# Reading an antibody interface through its substitutions

This site asks a binder to cover aromatic side chains while also satisfying nearby carboxylates, amides and backbone groups, which are costly to strip of water. The target is a cytoplasmic protein from Gammaproteobacteria, and the binder is an antibody Fv. All structures and outcomes here come from computation, not measurement.

Target sequence: MNNFDQTDVIDAHKFSNYHRHILRDSPFCGCFYCLDIFDYKNIQDWCDDGNTALCPNCSIDAIISLKSDDLITQEFLKAMQKYWF

Starting design: VH: EVQLVESGGGLVQPGGSLRLSCAASGFTDSSDNANWVRQAPGKGLEWVSYISAEGGRIYYADSVKGRFTISRDNAKNSLYLQMNSLRAEDTAVYYCARFLYRHRLRILSDHWGQGTLVTVSS VL: DIQLTQSPSSLSASVGDRVTITCQASQDVNRPLNWYQQKPGKAPKLLIYDASKLYTGVPSRFSGSGSGTDFTFTISSLQPEDIATYYCQQKRSPKQRTFGGGTKVEIK

Computed backbone of the complex, before any changes:
Amino acid sequence: MNNFDQTDVIDAHKFSNYHRHILRDSPFCGCFYCLDIFDYKNIQDWCDDGNTALCPNCSIDAIISLKSDDLITQEFLKAMQKYWF
Amino acid sequence: EVQLVESGGGLVQPGGSLRLSCAASGFTDSSDNANWVRQAPGKGLEWVSYISAEGGRIYYADSVKGRFTISRDNAKNSLYLQMNSLRAEDTAVYYCARFLYRHRLRILSDHWGQGTLVTVSS
Amino acid sequence: DIQLTQSPSSLSASVGDRVTITCQASQDVNRPLNWYQQKPGKAPKLLIYDASKLYTGVPSRFSGSGSGTDFTFTISSLQPEDIATYYCQQKRSPKQRTFGGGTKVEIK
Repeated sequence: MNNFDQTDVIDAHKFSNYHRHILRDSPFCGCFYCLDIFDYKNIQDWCDDGNTALCPNCSIDAIISLKSDDLITQEFLKAMQKYWF
Repeated sequence: EVQLVESGGGLVQPGGSLRLSCAASGFTDSSDNANWVRQAPGKGLEWVSYISAEGGRIYYADSVKGRFTISRDNAKNSLYLQMNSLRAEDTAVYYCARFLYRHRLRILSDHWGQGTLVTVSS
Repeated sequence: DIQLTQSPSSLSASVGDRVTITCQASQDVNRPLNWYQQKPGKAPKLLIYDASKLYTGVPSRFSGSGSGTDFTFTISSLQPEDIATYYCQQKRSPKQRTFGGGTKVEIK
């Protein structure tokens, strides 16, 4: 996600649930509620019968898979927060 | 109807112990975060402890760390606070509080019990 | 630790007045800031979550704004039933769920 627009923000939301296997293989995970970025191994709580991650920082089901933790990715999480929250 | 009921408060001498319980009813989802919050007479709200839905994350305020232990039994919809080595400054009304925020389901709820009084006095 | 400083600690106002309370955080808390109302002898009740969103069933005269470190809570037209103490709470981290010191609101 080197450059993104509002369509990318809207489309990414479908990857915020039923995603346990995707998150396990992700280099990073990010919360678009509290903006924390963390390793999959930090996730200790799950909902949706164990399929949807709860943020290890804020406990909200607002986690997506990330490819990096760079500034563009951090801005994408902020855009997600602004749109969805 | 969601209800939280605290129990186990009372009068205890310094150095004593008490165990507080919080019974929950009317919840359809036991995946919420739970907290203990206390309020000394005439004072403000002070967060005491947090436990995550499955119990994997537990945190304490510095003022109680090492003396208090939070736990939960999700099969009984119950939350507990074991308080050891009690001090006069632990005198307060203790509330249990449960907060559920599920973005996908658009659920947000915040529930508090009515509190139980703990008095630590010689 | 994230400290929350509320101002003022108490105030008196007339019915119909606009009331404003501020909450300042010692560190960036972004948006997870709540406002609670507590009436004497009762448990706190959530009014505002995520700095500005109204909790279900809360009258529209209550509002919140701000982000980062500076937050404001407003009662647009004070009513007799709004006599209470108001608290801000940050939820940035489960490691600390700190409250402000409270603001007692009274009617003149």

Numbering is sequential along each chain rather than by an antibody scheme. Binder residues carry VH or VL, and all others are the target's. Each variant is compared with the parent sequence, the best design so far, which changes only where stated.

## 1. VL Asp50

What follows from VL Asp50 to Asn?

The variant is a poorer predicted binder. The aspartate hydrogen-bonds to Tyr33 and rests against it, whereas the variant cannot be placed reliably. Since asparagine has nearly the same shape, the carboxylate itself probably matters.

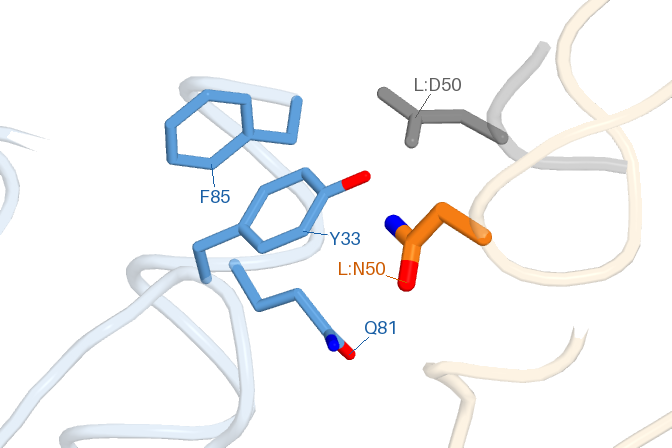
VL Asp50 to Asn near Tyr33, Gln81 and Phe85, with the old side chain gray, the new one orange and target residues blue. Here and below, any dashes link polar atoms that lie close in one sampled model; some don't hold up in repeat predictions, and the text doesn't count them.

## 2. VH Arg57, VH His103 and VL Asn30

How do VH Arg57 to Gln, VH His103 to Phe and VL Asn30 to Leu fare together?

The modelled interaction gets much stronger, and this variant becomes the parent sequence. VH Phe103 gives up histidine's hydrogen bond to His13 but still lies against His13, Phe32, Trp84 and Phe85, and now against Asp61. A nonpolar ring plausibly suits this aromatic pocket.

VH Gln57 keeps the hydrogen bond to the Pro56 backbone and adds packing with Gln44. VL Leu30 stays peripheral, while VL Arg31 gains a hydrogen bond to the Phe85 backbone. No single substitution can take the credit.

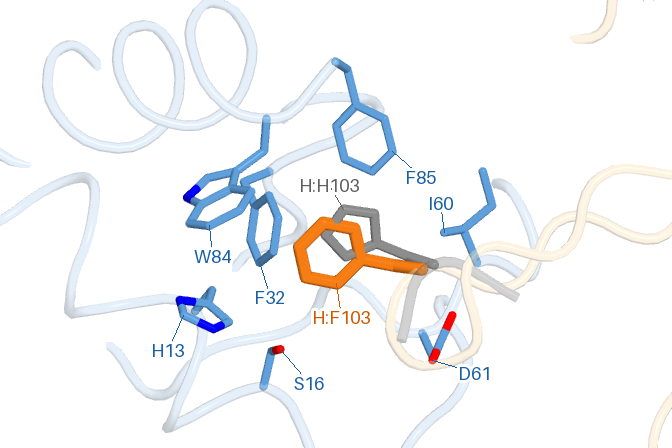
VH His103 to Phe among His13, Phe32, Trp84 and Phe85.

## 3. VH Gly56, VH Phe103 and VL Arg31

What about VH Gly56 to Asn, VH Phe103 to Tyr and VL Arg31 to Gly?

They bring a large predicted loss, with no dependable pose. VH Gly56 only grazes Gln44 and Asp45. Tyrosine would bring a hydroxyl into the aromatic pocket, and glycine removes the VL side chain bonded to the Phe85 backbone. Any of these substitutions could be responsible.

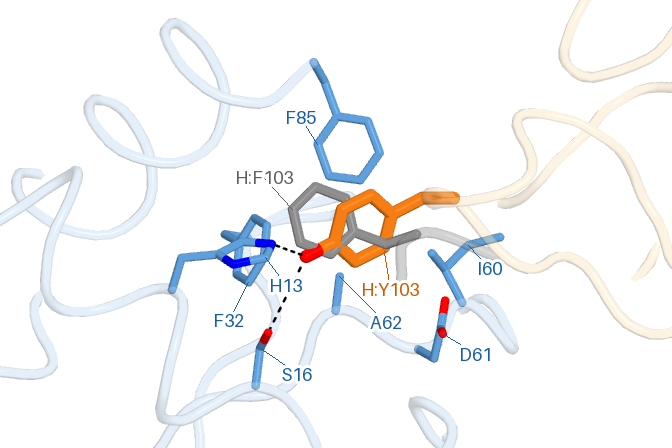
VH Phe103 to Tyr near His13, Phe32 and Phe85.

## 4. VH Tyr101

What does VH Tyr101 to Asn do?

It is predicted to weaken binding greatly. The tyrosine spans Tyr33, Ile60 and Phe85, while asparagine reaches only Ile60. VL contacts with Tyr33, Asn57 and Phe85 also drop away, suggesting that the ring helps seat both chains.

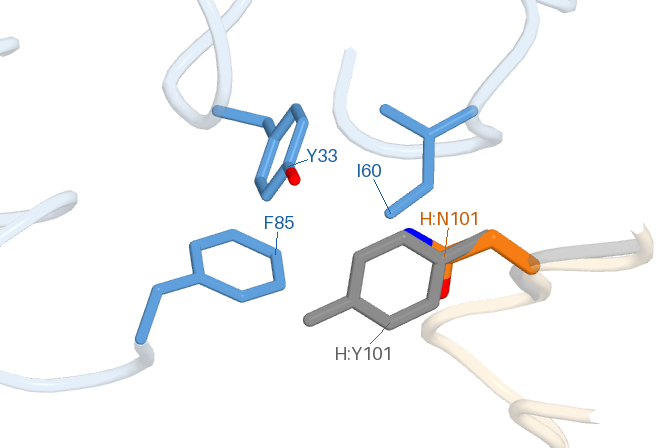
VH Tyr101 to Asn beside Tyr33, Ile60 and Phe85.

## 5. VH Arg102

How does the design respond to VH Arg102 to Gly?

It is far less likely to bind, by the model, and its placement becomes uncertain. Arginine lies along Leu54 and Asp61. Glycine removes that packing surface and may also loosen CDR-H3.

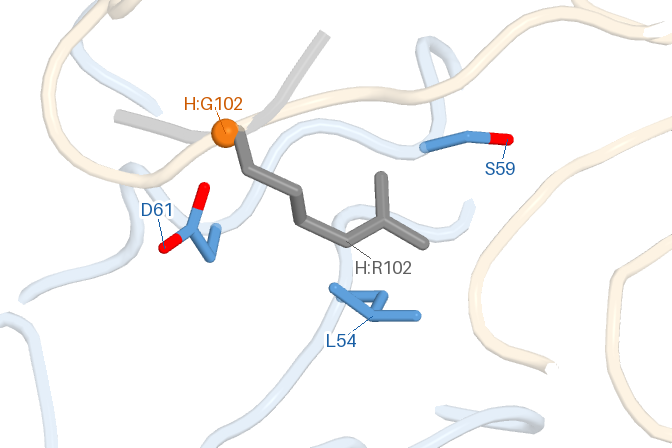
VH Arg102 to Gly, overlaid on the parent pose near Leu54, Ser59 and Asp61.

## 6. VH Ser31, VH Gly56 and VH Arg102

What comes of VH Ser31 to Asp, VH Gly56 to Ser and VH Arg102 to Asn?

The result is a much poorer predicted binder, without a trustworthy pose. The original serine and glycine scarcely meet the target, so losing arginine's reach to Leu54 and Asp61 is a plausible cause, though not an isolated one.

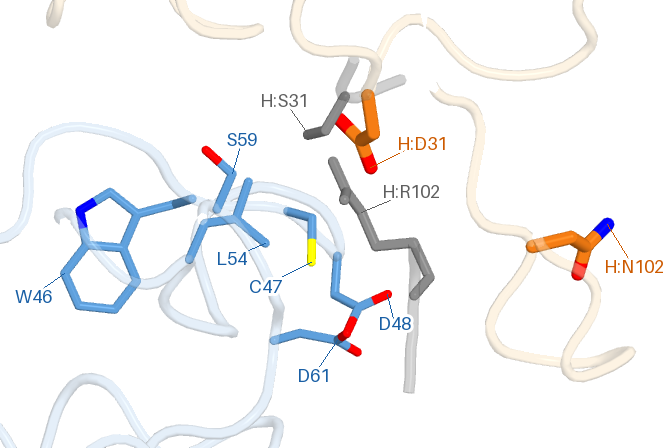
VH Arg102 to Asn and VH Ser31 to Asp, overlaid on the parent pose near Cys47, Leu54 and Asp61.

## 7. VH Gly55

What is the effect of VH Gly55 to Phe?

The modelled interaction gets much weaker. Glycine only brushes Asp45, yet the variant finds no convincing placement. This part of CDR-H2 may need glycine's small size or backbone freedom.

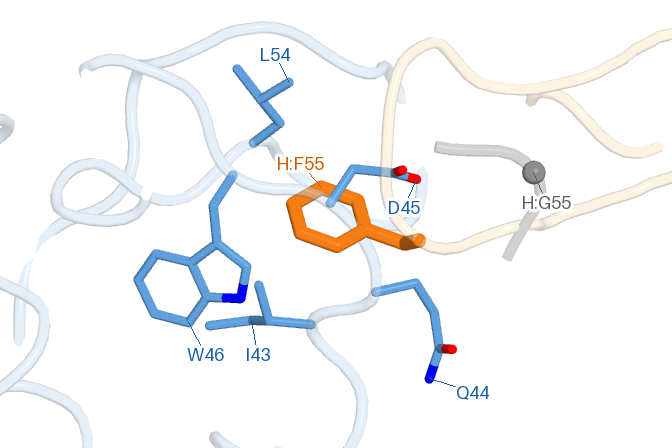
VH Gly55 to Phe, overlaid on the parent pose near Gln44, Asp45 and Trp46.

## 8. VL Ser93

How does VL Ser93 to Gly turn out?

It gives a large predicted loss. Serine hardly meets Asn57, and glycine actually gains a backbone hydrogen bond there. However, VH Phe103 loses packing with Asp61, VH Arg104 with Tyr18, and VL Arg31 its bond to Phe85. A more flexible loop may shift the whole fit.

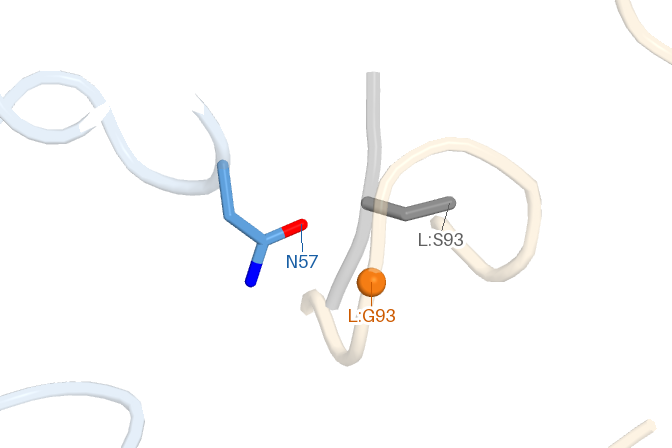
VL Ser93 to Gly beside Asn57.

## 9. VH Asn33, VH Phe103 and VL Ser93

What happens with VH Asn33 to Thr, VH Phe103 to Gly and VL Ser93 to Leu?

By the model, binding is far less likely, and no reliable pose emerges. The asparagine and serine only skim Ser59 and Asn57, respectively, whereas removing phenylalanine would empty the aromatic pocket. That seems costly, but the other substitutions may contribute.

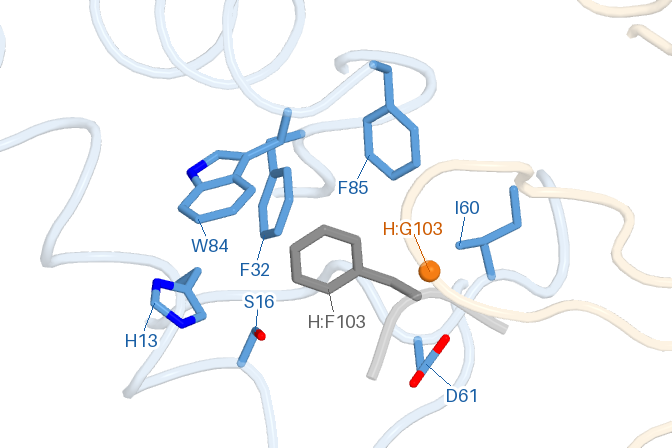
VH Phe103 to Gly, overlaid on the parent pose among His13, Phe32, Trp84 and Phe85.

## 10. VH Arg104

Where does VH Arg104 to Tyr lead?

It is predicted to weaken binding sharply. Arginine forms a salt bridge with Asp48 and lies against Asn17 and Tyr18. A neutral ring cannot replace that charge pairing, which may explain why the variant has no dependable placement.

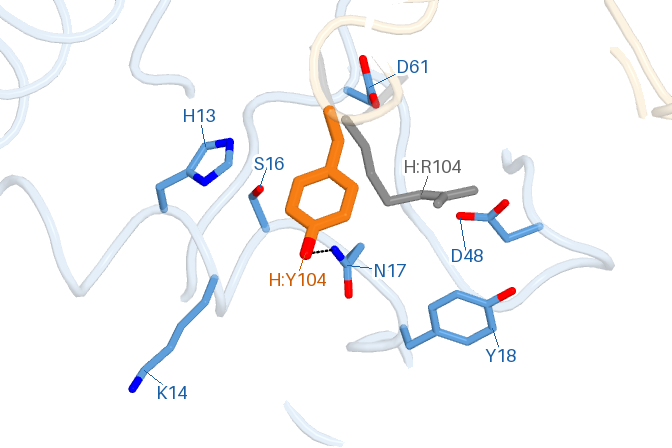
VH Arg104 to Tyr near Asn17, Tyr18, Asp48 and Asp61.

## 11. VH Gln57, VH Phe103 and VL Asp50

What results from VH Gln57 to Leu, VH Phe103 to Ile and VL Asp50 to Val?

This is a far poorer predicted binder. Leucine and valine still touch Pro56 and Tyr33, respectively, but lose the hydrogen bonds to them. Isoleucine meets Ile60 and Ala62 but misses Trp84. Nonpolar packing apparently fails to repay the combined losses.

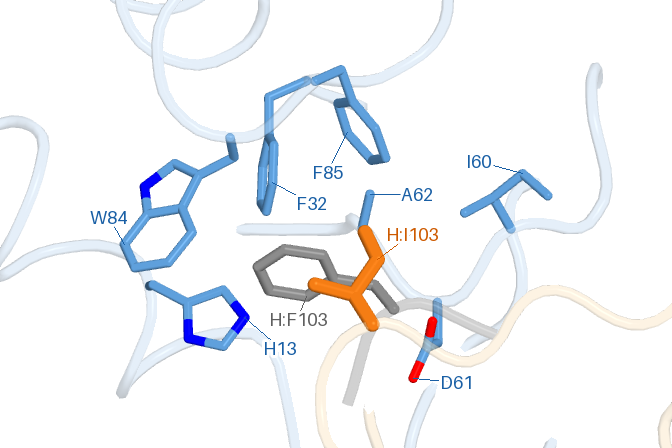
VH Phe103 to Ile among His13, Phe32, Ile60, Ala62 and Trp84.

## 12. VH Ser31

How does VH Ser31 to Arg fare?

Predicted binding is about the same, and the substitution is not kept. Serine grazes Cys47 and Leu54, and arginine only Cys47, as might be expected at a tolerant edge. VL Arg31 adds packing with Phe85 without evident benefit.

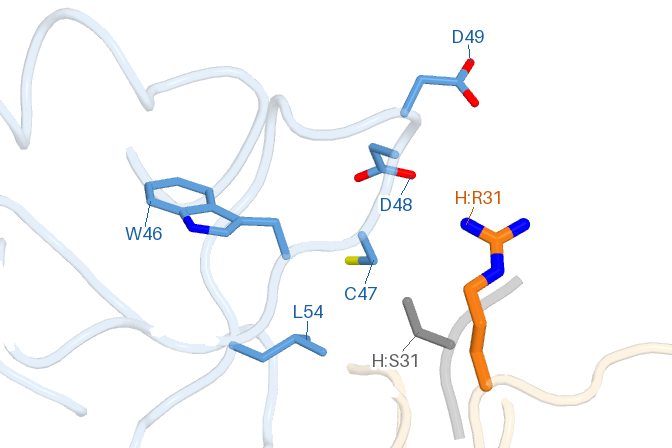
VH Ser31 to Arg near Cys47, Asp48 and Leu54.

## 13. VL Pro94

What follows from VL Pro94 to Asn?

It brings a large predicted gain and joins the parent sequence. Proline simply rests against Asn57. Asparagine hydrogen-bonds to the Asn57 backbone through both its backbone and side chain, bonds to Ser59 and also packs against Cys58. Unlike proline, it has hydrogen-bond donors, which likely suit this polar loop.

Elsewhere, VL Arg92 gains a hydrogen bond to the Cys34 backbone, while VH Gln57 loses its bond to Pro56.

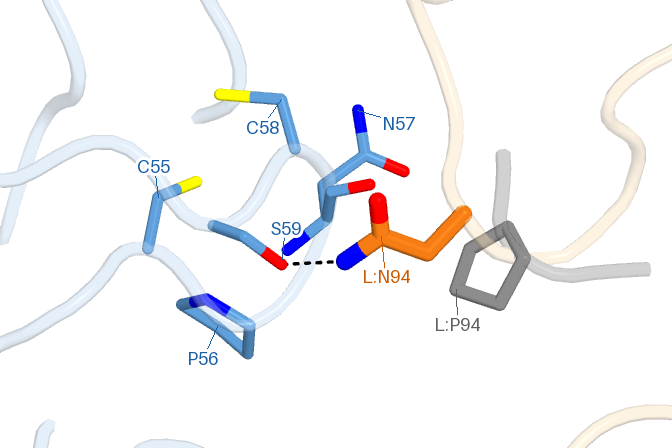
VL Pro94 to Asn beside Asn57, Cys58 and Ser59.

## 14. VH Phe103, VH Arg104 and VL Arg31

What do VH Phe103 to Asp, VH Arg104 to Phe and VL Arg31 to Lys do together?

The modelled interaction becomes far weaker. Aspartate hydrogen-bonds to His13 but leaves Phe32 and Trp84, and the new phenylalanine forfeits the Asp48 salt bridge. Lysine preserves the bond to the Phe85 backbone, making the VH substitutions the likelier causes.

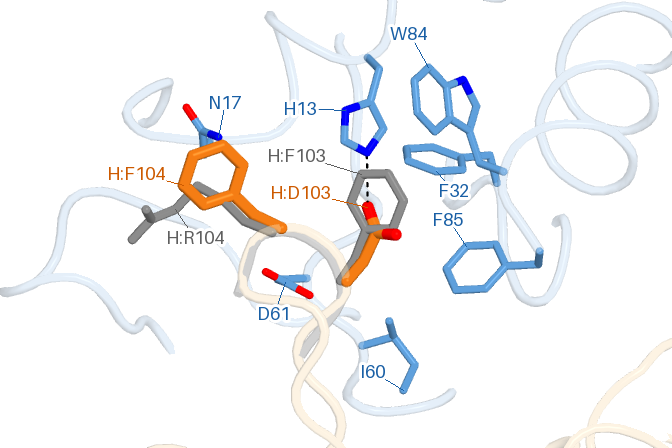
VH Phe103 to Asp and VH Arg104 to Phe near His13, Asn17, Phe32 and Asp61.

## 15. VH Gly55

What happens with VH Gly55 to Val?

The predicted loss is large. Glycine's glancing contact with Asp45 disappears, as do VL contacts with Leu35, Asn57 and Phe85. As with phenylalanine here, a side chain may distort the turn, though the local contacts alone do not explain the result.

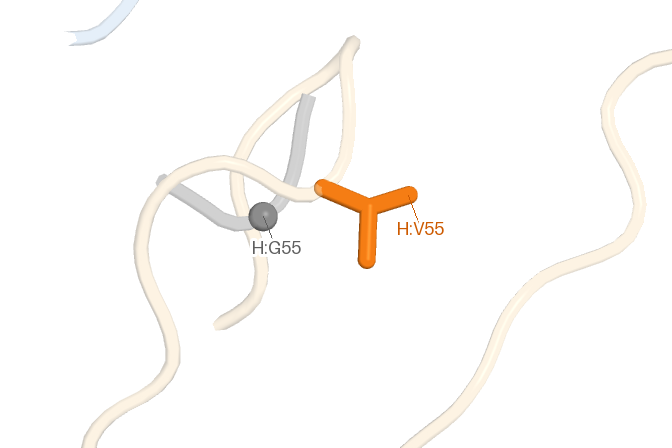
VH Gly55 to Val, with no target residue close enough to draw.

## 16. VH Arg102, VH Phe103 and VL Asn94

How about VH Arg102 to Leu, VH Phe103 to Tyr and VL Asn94 to Val?

The model makes this variant much less likely to bind. Leucine trades Leu54 for Cys47, and tyrosine bonds to the Trp84 backbone but leaves Phe32. Valine retains the backbone pairing with Asn57 but not the side-chain hydrogen bonds, and VH Tyr50 loses its bond to Ser59. The cost may be shared.

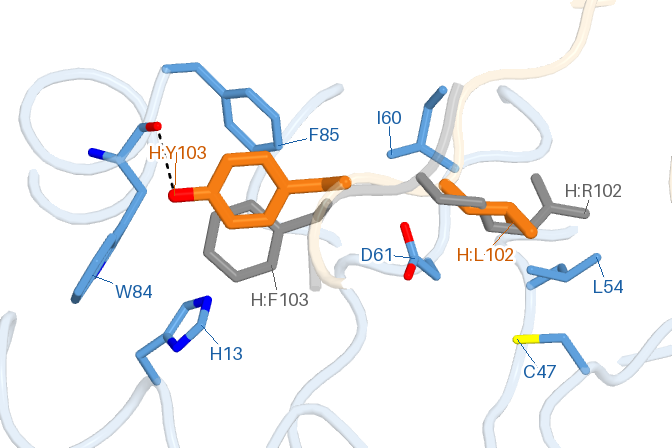
VH Phe103 to Tyr and VH Arg102 to Leu near Cys47, Leu54, Asp61 and Trp84.

## 17. VH Arg102, VH Arg104 and VL Arg97

What comes of VH Arg102 to Asn, VH Arg104 to Gln and VL Arg97 to Tyr?

Together they are predicted to weaken binding severely. None of the new residues holds a steady contact, so the packing along Leu54 and the Asp48 salt bridge vanish, along with a faint VL contact at Cys58. Removing positive charge near Asp48 and Asp61 probably contributes.

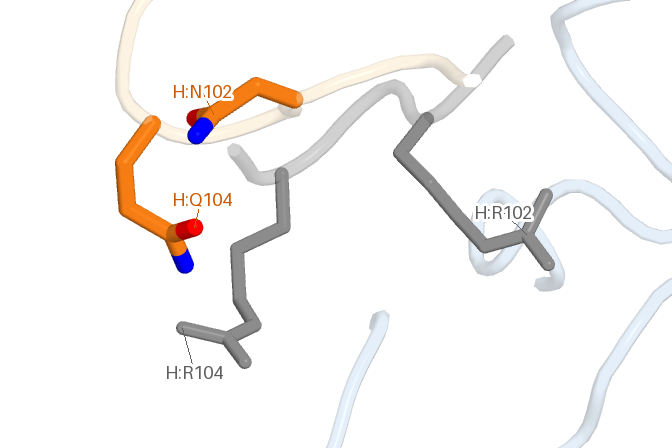
VH Arg104 to Gln and VH Arg102 to Asn, with the parent overlaid on the new pose and no target residue within drawing range.

## 18. VL Ser93

What is the effect of VL Ser93 to Leu?

It yields a much poorer predicted binder. In this parent sequence the serine hydrogen-bonds to Asn57. Leucine makes no lasting contact, and VL Arg31 loses its bond to Phe85. Taken with the glycine result, this suggests a need for a small polar side chain.

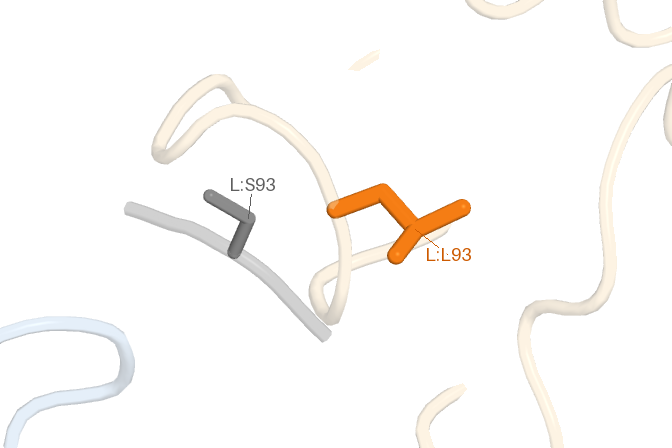
VL Ser93 to Leu, with the parent overlaid on the new pose and no target residue near enough to show.

## What this target wants

The best design carries VH Arg57 to Gln, VH His103 to Phe, VL Asn30 to Leu and VL Pro94 to Asn, and is a far better predicted binder than the start.

Final design: VH: EVQLVESGGGLVQPGGSLRLSCAASGFTDSSDNANWVRQAPGKGLEWVSYISAEGGQIYYADSVKGRFTISRDNAKNSLYLQMNSLRAEDTAVYYCARFLYRFRLRILSDHWGQGTLVTVSS VL: DIQLTQSPSSLSASVGDRVTITCQASQDVLRPLNWYQQKPGKAPKLLIYDASKLYTGVPSRFSGSGSGTDFTFTISSLQPEDIATYYCQQKRSNKQRTFGGGTKVEIK

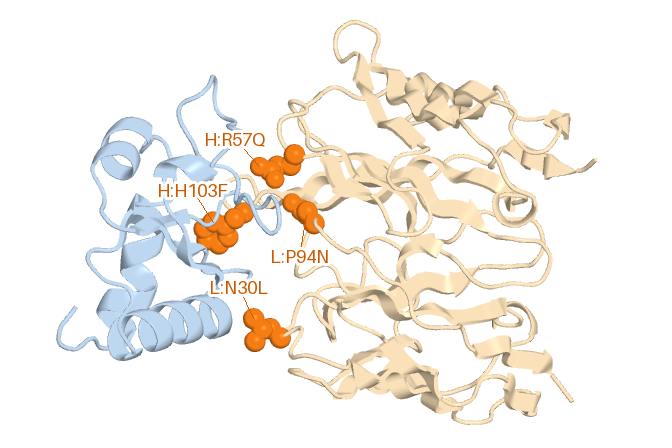
The final complex, with the target pale blue, the binder pale orange and side chains that differ from the start as orange spheres.

The predictions favor a CDR-H3 that pairs rings with long, positive side chains. VH Tyr101 spans Tyr33, Ile60 and Phe85, VH Arg102 lies along Leu54 and Asp61, and VH Arg104 pairs with Asp48. VH Phe103 appears to suit the aromatic pocket, although that position only ever changes alongside others.

On the VL side, they favor well-placed polar groups: the carboxylate of VL Asp50 at Tyr33, the small hydroxyl of VL Ser93 at Asn57, and the donors of VL Asn94 along Asn57 to Ser59.

They argue against shrinking the CDR-H3 side chains, neutralizing VH Arg104 or VL Asp50, and exchanging hydrogen bonds to the Asn57 loop for nonpolar bulk. Sparse contact is no guarantee of freedom: in the model, VH Ser31 tolerates arginine, but VH Gly55 accepts neither phenylalanine nor valine.